# Antibody mutations against a Streptomyces bL12 domain protein

The target is a Streptomyces protein containing a large ribosomal subunit protein bL12 C-terminal domain: MDMALLFLFPLLGLLAWNIESRIERVNRKVSRLERKIDLILDQLGLQEENPELARIADLARTGQKIKAIKAYREFTGEGLAEAKNAVERLATRA

The starting antibody Fv, numbered sequentially along each chain: VH: EVQLQQSGTVLARPGTSVKMSCKASGYTFTDYQIHWVKQRPGQGLEWIGSIYPKNGVTNYKQKFKGKAKLTAVTSASTAYMEVNSLTNEDSAVYYCTREGDYVDFGYWGQGTLVTVSA VL: DIQMTQTTSSLSASLGDRVTIGCRASQDLRIYVNWYQQKPDGAVRLLIYYSSKLESGVPSRFSGSGSGTHFSLTISNLEQEDIGTYFCHQDWYTEDTFGSGTKLEIK

The two are predicted to dock like this:
Amino acid sequence: MDMALLFLFPLLGLLAWNIESRIERVNRKVSRLERKIDLILDQLGLQEENPELARIADLARTGQKIKAIKAYREFTGEGLAEAKNAVERLATRA
Amino acid sequence: EVQLQQSGTVLARPGTSVKMSCKASGYTFTDYQIHWVKQRPGQGLEWIGSIYPKNGVTNYKQKFKGKAKLTAVTSASTAYMEVNSLTNEDSAVYYCTREGDYVDFGYWGQGTLVTVSA
Amino acid sequence: DIQMTQTTSSLSASLGDRVTIGCRASQDLRIYVNWYQQKPDGAVRLLIYYSSKLESGVPSRFSGSGSGTHFSLTISNLEQEDIGTYFCHQDWYTEDTFGSGTKLEIK
């Protein structure tokens, strides 16, 4: 068996782990920024209210789920399955 | 399987009203909008409006406001459309459709022919 | 008001042909155009959604493409059961709108 092949799988595993760790660090930084923004908004007496998200929620609650899915995809850039799930969650608040 | 069974052909006189039905089966009736679509003889399809049976919320194309009335009886899994003040312009096939997962018109009934004549 | 134009009102083609039906919108629809087939007996079914996604149970000889204001439906290897009228449809704006339809006949 080639010695290069014996090391290939562990190396790929280490690279994948390193990439995943970097993604996790970025996610934690984003979460920390969101928390700081929320604290600033609270200190100013402001609430984040996006008119498009409010419109999407209204569409979902009134039964216009198809238009809500499309609006959600265009606003967020998320995939179809993700948008469908998000709209379904919003619709259950009727 | 999702099925929409519509009521039979109607022969009506001008100035009267017609109420047609769309009986749904094969799914939870309250979970999906029902739409209604008009097709005049030899012509294209035209959306009339929708109803969400869970809460009764309706939406109408502007030209059909006051002309068509959409209702639903959840205990019977049946949607209804009433068209009032009939004229020759109302002679058409009327379809009910249920929203799909990604489109407004996912499943279609067989259509109800309404003929208005003196 | 959103207009959807199918400039070809009727087509006549032979079995096995490849046909393309066009649809043009008066405003940007992104990808939110659907294609419906109406059989001669009046039965209507969904073929394509989101401009190019094939509905379950629809033969793969049907395909769709386009975005923005120009859309097309292509039927490859035309079969006898493909006789009917084809409508483009938008459900992006509040009032749903159909094209005028393209009637397909087999020689």
């Amino acid at each position: 068996m080639d010695m290069a092949l014996l090391f290939l799988f562990p190396l790929l595993g280490l690279l994948a782990w390193n990439i995943e760790s970097r993604i996790e660090r970025v996610n934690r930084k984003v979460s920390r920024l969101e928390r700081k923004i929320d604290l600033i908004l609270d200190q100013l007496g402001l609430q984040e209210e996006n008119p498009e998200l409010a419109r999407i929620a209204d569409l979902a609650r009134t039964g216009q789920k198809i238009k809500a899915i499309k609006a959600y995809r265009e606003f967020t850039g998320e995939g179809l399955a993700e948008a469908k799930n998000a709209v379904e969650r919003l619709a259950t608040r009727a | 399987e999702v099925q929409l069974q519509q009521s039979g052909t109607v022969l009506a006189r001008p100035g009267t009203s017609v109420k047609m039905s769309c009986k749904a089966s094969g799914y939870t009736f309250t979970d999906y909008q029902i739409h209604w679509v008009k097709q005049r003889p030899g012509q294209g399809l035209e959306w009339i409006g929708s109803i969400y049976p869970k809460n009764g919320v309706t939406n109408y194309k502007q030209k059909f406001k006051g002309k068509a009335k959409l209702t639903a009886v959840t205990s019977a899994s049946t949607a209804y459309m009433e068209v009032n003040s009939l004229t020759n312009e109302d002679s058409a096939v009327y379809y009910c459709t249920r929203e799909g997962d990604y489109v407004d018109f996912g499943y279609w009934g067989q259509g109800t022919l309404v003929t208005v004549s003196a | 008001d959103i207009q959807m134009t199918q400039t070809t009102s009727s087509l006549s083609a032979s079995l096995g042909d490849r046909v393309t039906i066009g649809c043009r919108a008066s405003q940007d629809l992104r990808i939110y155009v659907n294609w419906y087939q109406q059989k001669p007996d009046g039965a209507v079914r969904l073929l394509i959604y989101y401009s190019s996604k094939l509905e379950s149970g629809v033969p793969s000889r049907f395909s769709g493409s386009g975005s923005g204001t120009h859309f097309s439906l292509t039927i490859s290897n035309l079969e006898q059961e493909d006789i009917g009228t084809y409508f483009c449809h938008q459900d992006w704006y509040t009032e749903d709108t159909f094209g005028s339809g393209t009637k397909l006949e087999i020689k």

Everything said here about structure and binding comes from computation, not measurement.

## Trial 1: heavy-chain Y32I and G100F, light-chain Y32W

Heavy-chain Tyr32 and Gly100 graze the target's Lys65 and Ile66, respectively, while light-chain Tyr32 lies against its Lys70 and hydrogen-bonds to its Glu74. What happens when all three change?

Computed binding goes down sharply, and no reliable complex emerges. Losing the light-chain hydroxyl or crowding the glycine site could each be responsible.

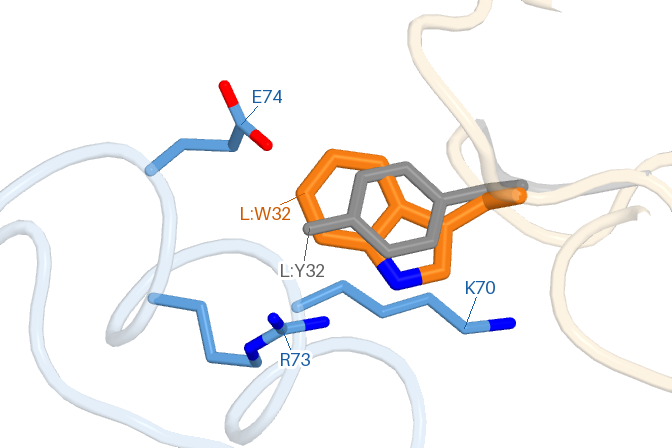
Light-chain Y32W, overlaid on the earlier pose, by target Lys70, Arg73 and Glu74, with old side chains gray, new ones orange and target residues blue. In every panel, a dashed line is a polar contact in that particular model; the text goes by what most predictions agree on, which may be fewer bonds.

## Trial 2: heavy-chain Q33G, Y102F and V103L

Heavy-chain Gln33 rests on the target's Gly63, Tyr102 on its Leu80 and Lys84, and Val103 brushes its Ile66. How do these replacements fare?

The variant is expected to be a much weaker binder, and its placement is uncertain. Glycine removes a packing side chain, though the other mutations may contribute.

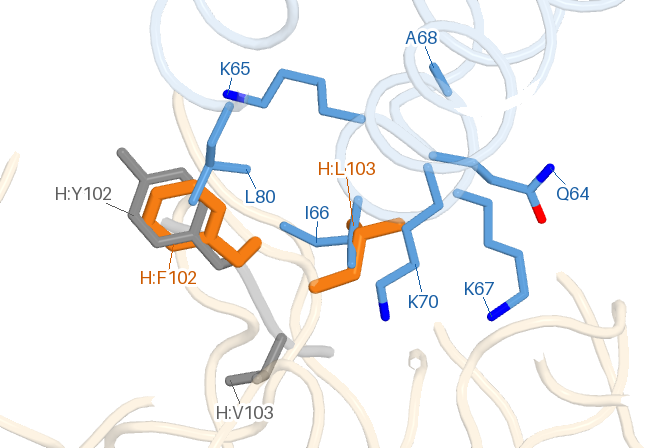
Heavy-chain Y102F and V103L, overlaid on the earlier pose, by target Ile66, Lys70 and Leu80.

## Trial 3: heavy-chain Y52N, light-chain Y93G

Heavy-chain Tyr52 covers the target's Thr62 and Gly63; light-chain Tyr93 skims its Lys67. What follows from replacing both rings?

The pair is predicted to weaken binding greatly, leaving no dependable pose. Asparagine may cover the target's loop poorly, or glycine may loosen the antibody's own loop.

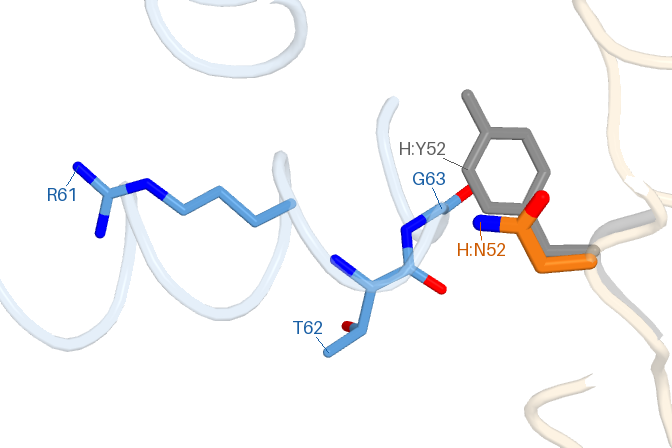
Heavy-chain Y52N, overlaid on the earlier pose, by target Arg61, Thr62 and Gly63.

## Trial 4: heavy-chain Y52F and N59I, light-chain R30K

Besides heavy-chain Tyr52, this trial changes heavy-chain Asn59, just touching the target's Gln64, and light-chain Arg30, salt-bridged to its Glu74. What is the effect?

The design is far inferior by the score and cannot be placed reliably. Keeping a ring and a positive charge is not enough here, though the cause is unresolved.

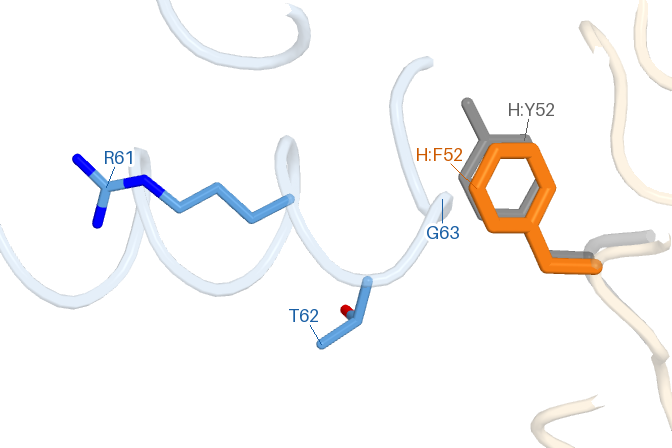
Heavy-chain Y52F, overlaid on the earlier pose, by target Arg61, Thr62 and Gly63.

## Trial 5: heavy-chain N59A, light-chain Y93D

Heavy-chain Asn59 and light-chain Tyr93 only graze the target's Gln64 and Lys67, respectively. What do alanine and aspartate do there?

Computed binding stays about level, and neither is kept. Heavy-chain Ala59 makes no lasting contact, while light-chain Asp93 forms a backbone hydrogen bond with the target's Lys67. Both original side chains seem peripheral.

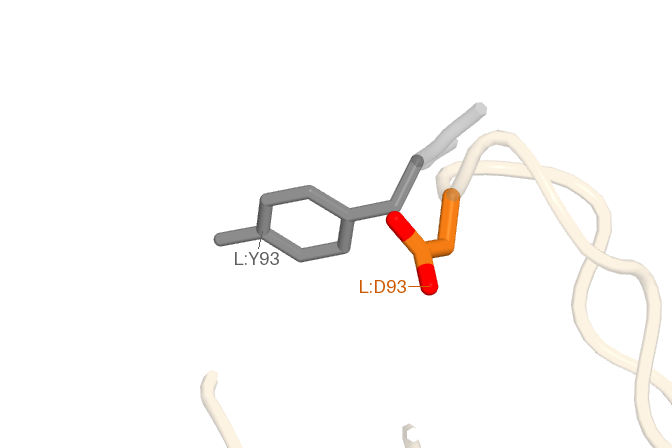
Light-chain Y93D, with no target residue close enough to draw.

## Trial 6: light-chain T94S

Light-chain Thr94 brushes the target's Lys67. Does its methyl group matter?

Predicted binding is essentially unchanged, so the starting design stays. Serine makes the same faint contact, suggesting that the methyl adds little.

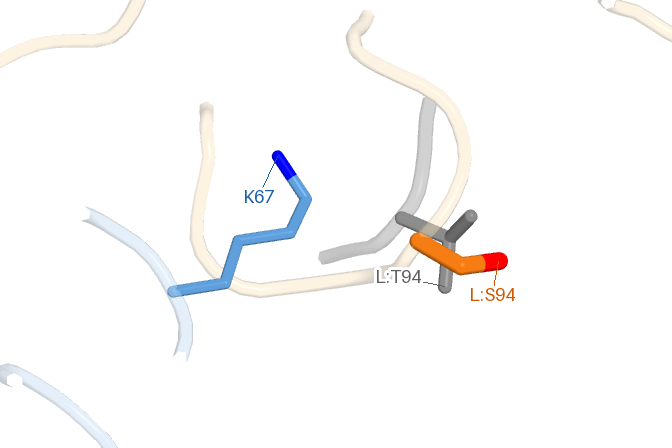
Light-chain T94S beside target Lys67.

## Trial 7: heavy-chain Y32W, N59Y and E99K

Heavy-chain Tyr32 and Asn59 skim the target's Lys65 and Gln64, respectively; Glu99 salt-bridges to that lysine and leans on the target's Ile66. How do larger rings and a charge reversal play out?

Computed binding goes down steeply, with no trustworthy pose. Lysine facing lysine probably brings repulsion, although the rings could also interfere.

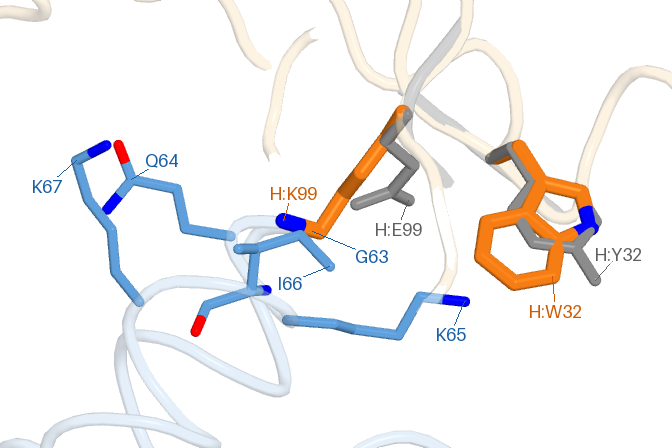
Heavy-chain E99K and Y32W, overlaid on the earlier pose, by target Gln64, Lys65 and Ile66.

## Trial 8: heavy-chain Q33E, E99D and D104E

Heavy-chain Gln33 meets the target's Gly63, while Glu99 and Asp104 flank its Ile66 and pair with its Lys65 and Lys67, respectively. What does rearranging the acids do?

It is predicted to weaken binding. Heavy-chain Glu33 adds contact with the target's Gln64 and Glu104 keeps its salt bridge, but Asp99 retains only the Ile66 packing. The shorter acid probably cannot reach the target's Lys65.

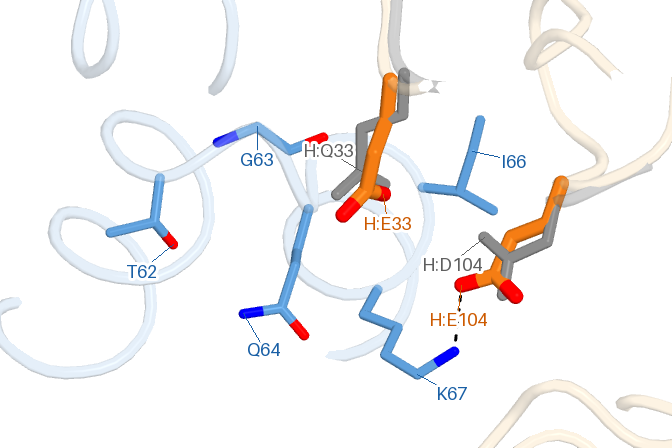
Heavy-chain Q33E and D104E by target Gly63, Gln64, Ile66 and Lys67.

## Trial 9: light-chain Y50V

Light-chain Tyr50 lies against the target's Lys70, Arg73 and Leu80. What happens with a compact valine?

The variant is expected to be a stronger binder and becomes the best design so far. Of those target residues, valine touches only Leu80. Lost contacts do not explain a gain, but the ring may have crowded this patch.

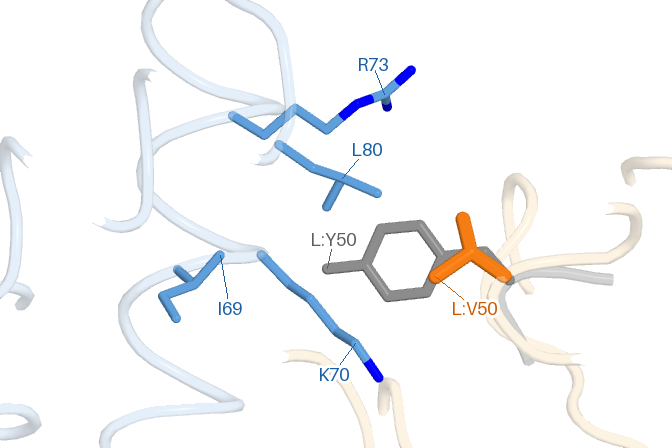
Light-chain Y50V by target Ile69, Lys70, Arg73 and Leu80.

## Trial 10: heavy-chain V57A, light-chain K53T

Heavy-chain Val57 grazes the target's Thr62, and light-chain Lys53 rests on its Leu80. How do two smaller residues compare?

Computed binding goes up, and both mutations are carried forward. Heavy-chain Ala57 keeps the faint contact, light-chain Thr53 has no steady partner, and heavy-chain Tyr102 gains packing on the target's Ile69. Removing a positive charge near this basic surface may help, but neither mutation is tested alone.

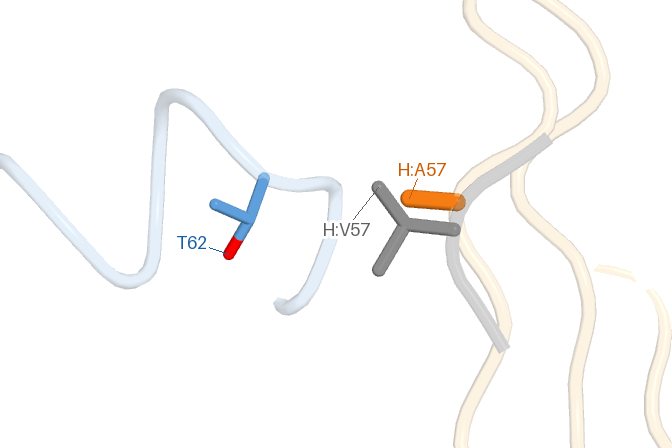
Heavy-chain V57A beside target Thr62.

## Trial 11: heavy-chain Y52M and D101G, light-chain Y32P

Heavy-chain Tyr52 covers the target's Thr62 and Gly63, and Asp101 meets its Lys84. Light-chain Tyr32 lies on the target's Lys70 and now hydrogen-bonds to its Arg73 and Glu74. What comes of changing all three?

The variant is far inferior by the score to the best design so far, and its pose is uncertain. Proline cannot supply those hydrogen bonds, one of several possible causes.

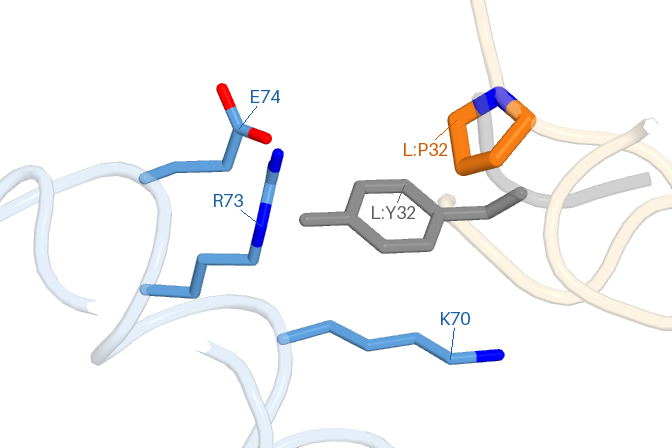
Light-chain Y32P, overlaid on the earlier pose, by target Lys70, Arg73 and Glu74.

## Trial 12: heavy-chain Y102L, light-chain Y32T and D91I

Heavy-chain Tyr102 packs against the target's Ile69, Leu80 and Lys84. Along with light-chain Tyr32 and the salt-bridging light-chain Asp91, it also engages the target's Lys70. How does this site respond?

A much weaker binder is expected, with no credible complex. The target's Lys70 probably suffers from losing an acid and two neighboring rings together.

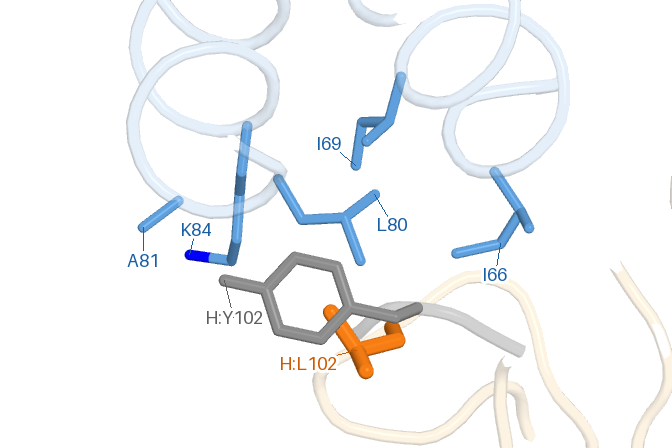
Heavy-chain Y102L, overlaid on the earlier pose, by target Ile69, Leu80 and Lys84.

## Trial 13: heavy-chain Y52N and V103Y, light-chain W92D

Heavy-chain Tyr52 covers the target's Thr62 and Gly63, and Val103 brushes its Ile66 and Lys70. Light-chain Trp92 spans the target's Lys70, Ala71 and Glu74. What does redistributing the rings do?

It is predicted to weaken binding severely, and no pose is dependable. Aspartate may repel the target's Glu74, but either heavy-chain mutation could also matter.

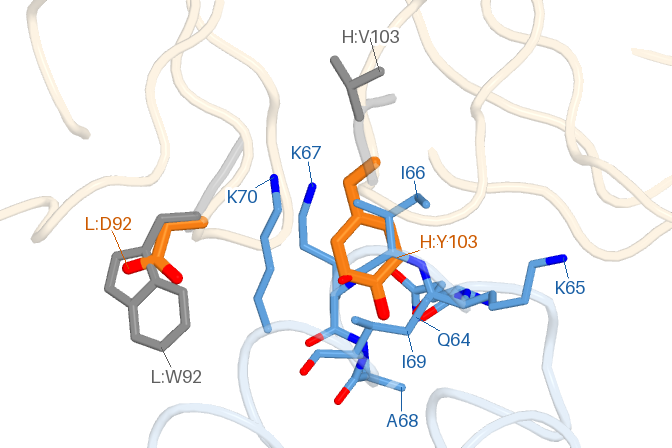
Heavy-chain V103Y and light-chain W92D, overlaid on the earlier pose, by target Ile66, Lys67 and Lys70.

## Trial 14: heavy-chain D101Y, light-chain W92F and T94S

Heavy-chain Asp101 meets the target's Lys84, light-chain Trp92 spans its Lys70, Ala71 and Glu74, and light-chain Thr94 grazes its Lys67. How does this combination fare?

It is superior by the score, and all three mutations are kept. Heavy-chain Tyr101 packs against the target's Leu80 and Lys84, with a backbone hydrogen bond to the latter. Light-chain Phe92 still covers the target's Lys70 and Glu74, and Ser94 still grazes its Lys67.

Elsewhere, heavy-chain Ala57 settles on the target's Thr62 and Asn59 hydrogen-bonds to its Gln64. Heavy-chain Tyr102 leaves the target's Lys84, light-chain Val50 leaves its Leu80, and light-chain Tyr32 loses the bond to its Arg73. Since T94S alone was neutral, the aromatic changes are likelier contributors, but their shares are unknown.

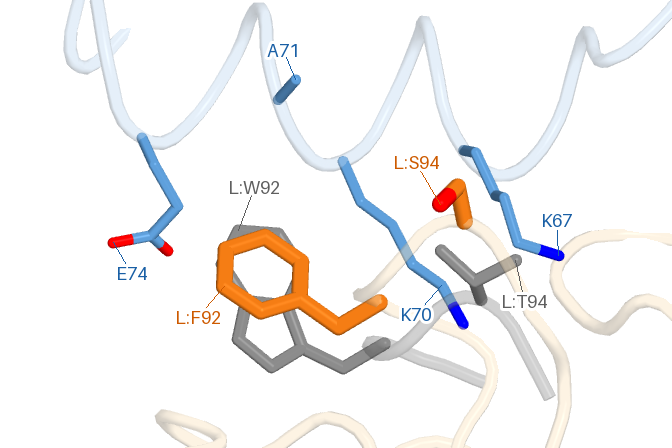
Light-chain W92F and T94S by target Lys67, Lys70, Ala71 and Glu74.

## Trial 15: heavy-chain Y52H and G100P

Heavy-chain Tyr52 now rests on the target's Gly63, and Gly100 skims its Ile66. What do histidine and proline bring?

Computed binding goes down drastically, without a reliable pose. Histidine offers less surface and proline restricts the loop backbone; either could be responsible.

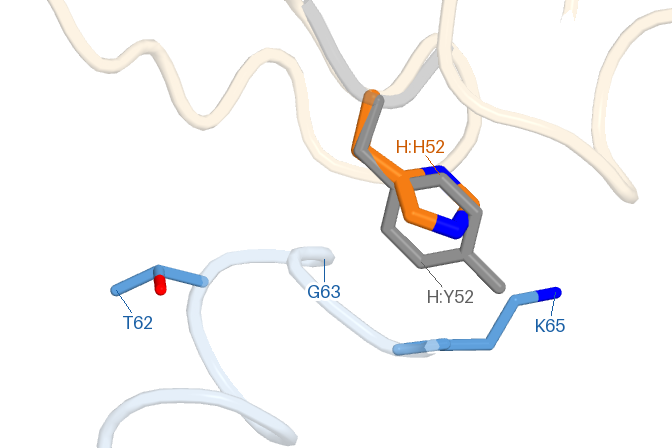
Heavy-chain Y52H, overlaid on the earlier pose, by target Thr62, Gly63 and Lys65.

## Trial 16: heavy-chain Y101K

Heavy-chain Tyr101 lies against the target's Leu80 and Lys84. How does lysine compare?

This single mutation is predicted to weaken binding greatly, leaving the placement uncertain. Aspartate and tyrosine both support a complex here, so positive charge beside the target's Lys84 is a likely cause.

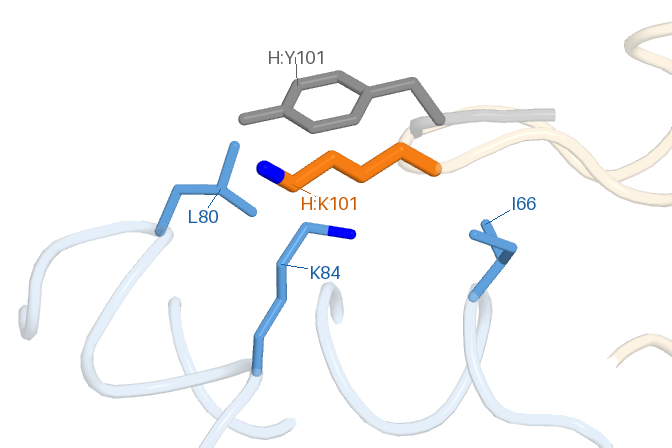
Heavy-chain Y101K, overlaid on the earlier pose, by target Ile66, Leu80 and Lys84.

## Trial 17: heavy-chain Q33G

Heavy-chain Gln33 now packs against the target's Gly63 and Gln64. What happens when only this side chain goes?

The variant is expected to be a far weaker binder. Glycine holds no steady contact, the pose shifts, and heavy-chain Glu99 loses its salt bridge to the target's Lys65. Glutamine seems to seat the antibody on this loop, which may also bear on trial 2.

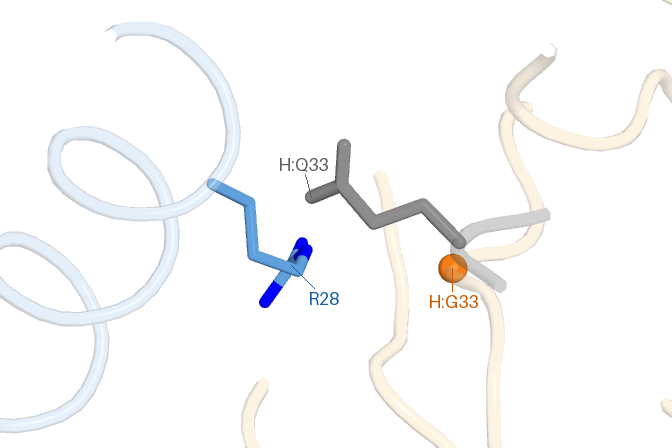
Heavy-chain Q33G, with the previous binder overlaid on the new pose, by target Arg28.

## The resulting design

The best design overall comes from trial 14, with heavy-chain V57A and D101Y and light-chain Y50V, K53T, W92F and T94S. Its interface is confidently modelled, and it is predicted to bind far more strongly than the start.

Its sequence: VH: EVQLQQSGTVLARPGTSVKMSCKASGYTFTDYQIHWVKQRPGQGLEWIGSIYPKNGATNYKQKFKGKAKLTAVTSASTAYMEVNSLTNEDSAVYYCTREGYYVDFGYWGQGTLVTVSA VL: DIQMTQTTSSLSASLGDRVTIGCRASQDLRIYVNWYQQKPDGAVRLLIYVSSTLESGVPSRFSGSGSGTHFSLTISNLEQEDIGTYFCHQDFYSEDTFGSGTKLEIK

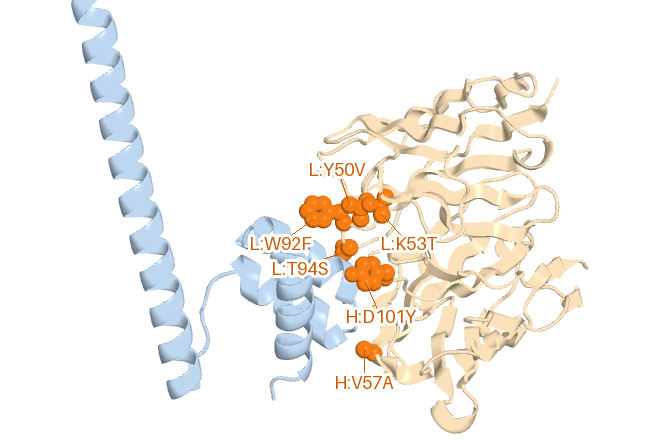
The final complex, with the target pale blue, the binder pale orange and mutated side chains as orange spheres.

## What this target wants from a binder

The predictions favor acids facing the target's lysines: heavy-chain Glu99, apparently needing its full length, for Lys65; heavy-chain Asp104 and light-chain Asp96 for Lys67; and light-chain Asp91 for Lys70. Light-chain Arg30 supplies the opposite charge for the target's Glu74.

They also favor rings: heavy-chain Tyr101 and Tyr102 across the target's Ile69, Leu80 and Lys84, and light-chain Tyr32 and Phe92 over its Lys70 and Glu74. Light-chain position 50 does better with valine than tyrosine. The target's Gly63–Gln64 loop suits heavy-chain Gln33 and Tyr52.

Avoid glycine at heavy-chain position 33 and lysine at 101, and probably at 99. Be wary of replacing heavy-chain Tyr52 or light-chain Tyr32: every such variant is predicted to bind far more weakly, though each carries other mutations too.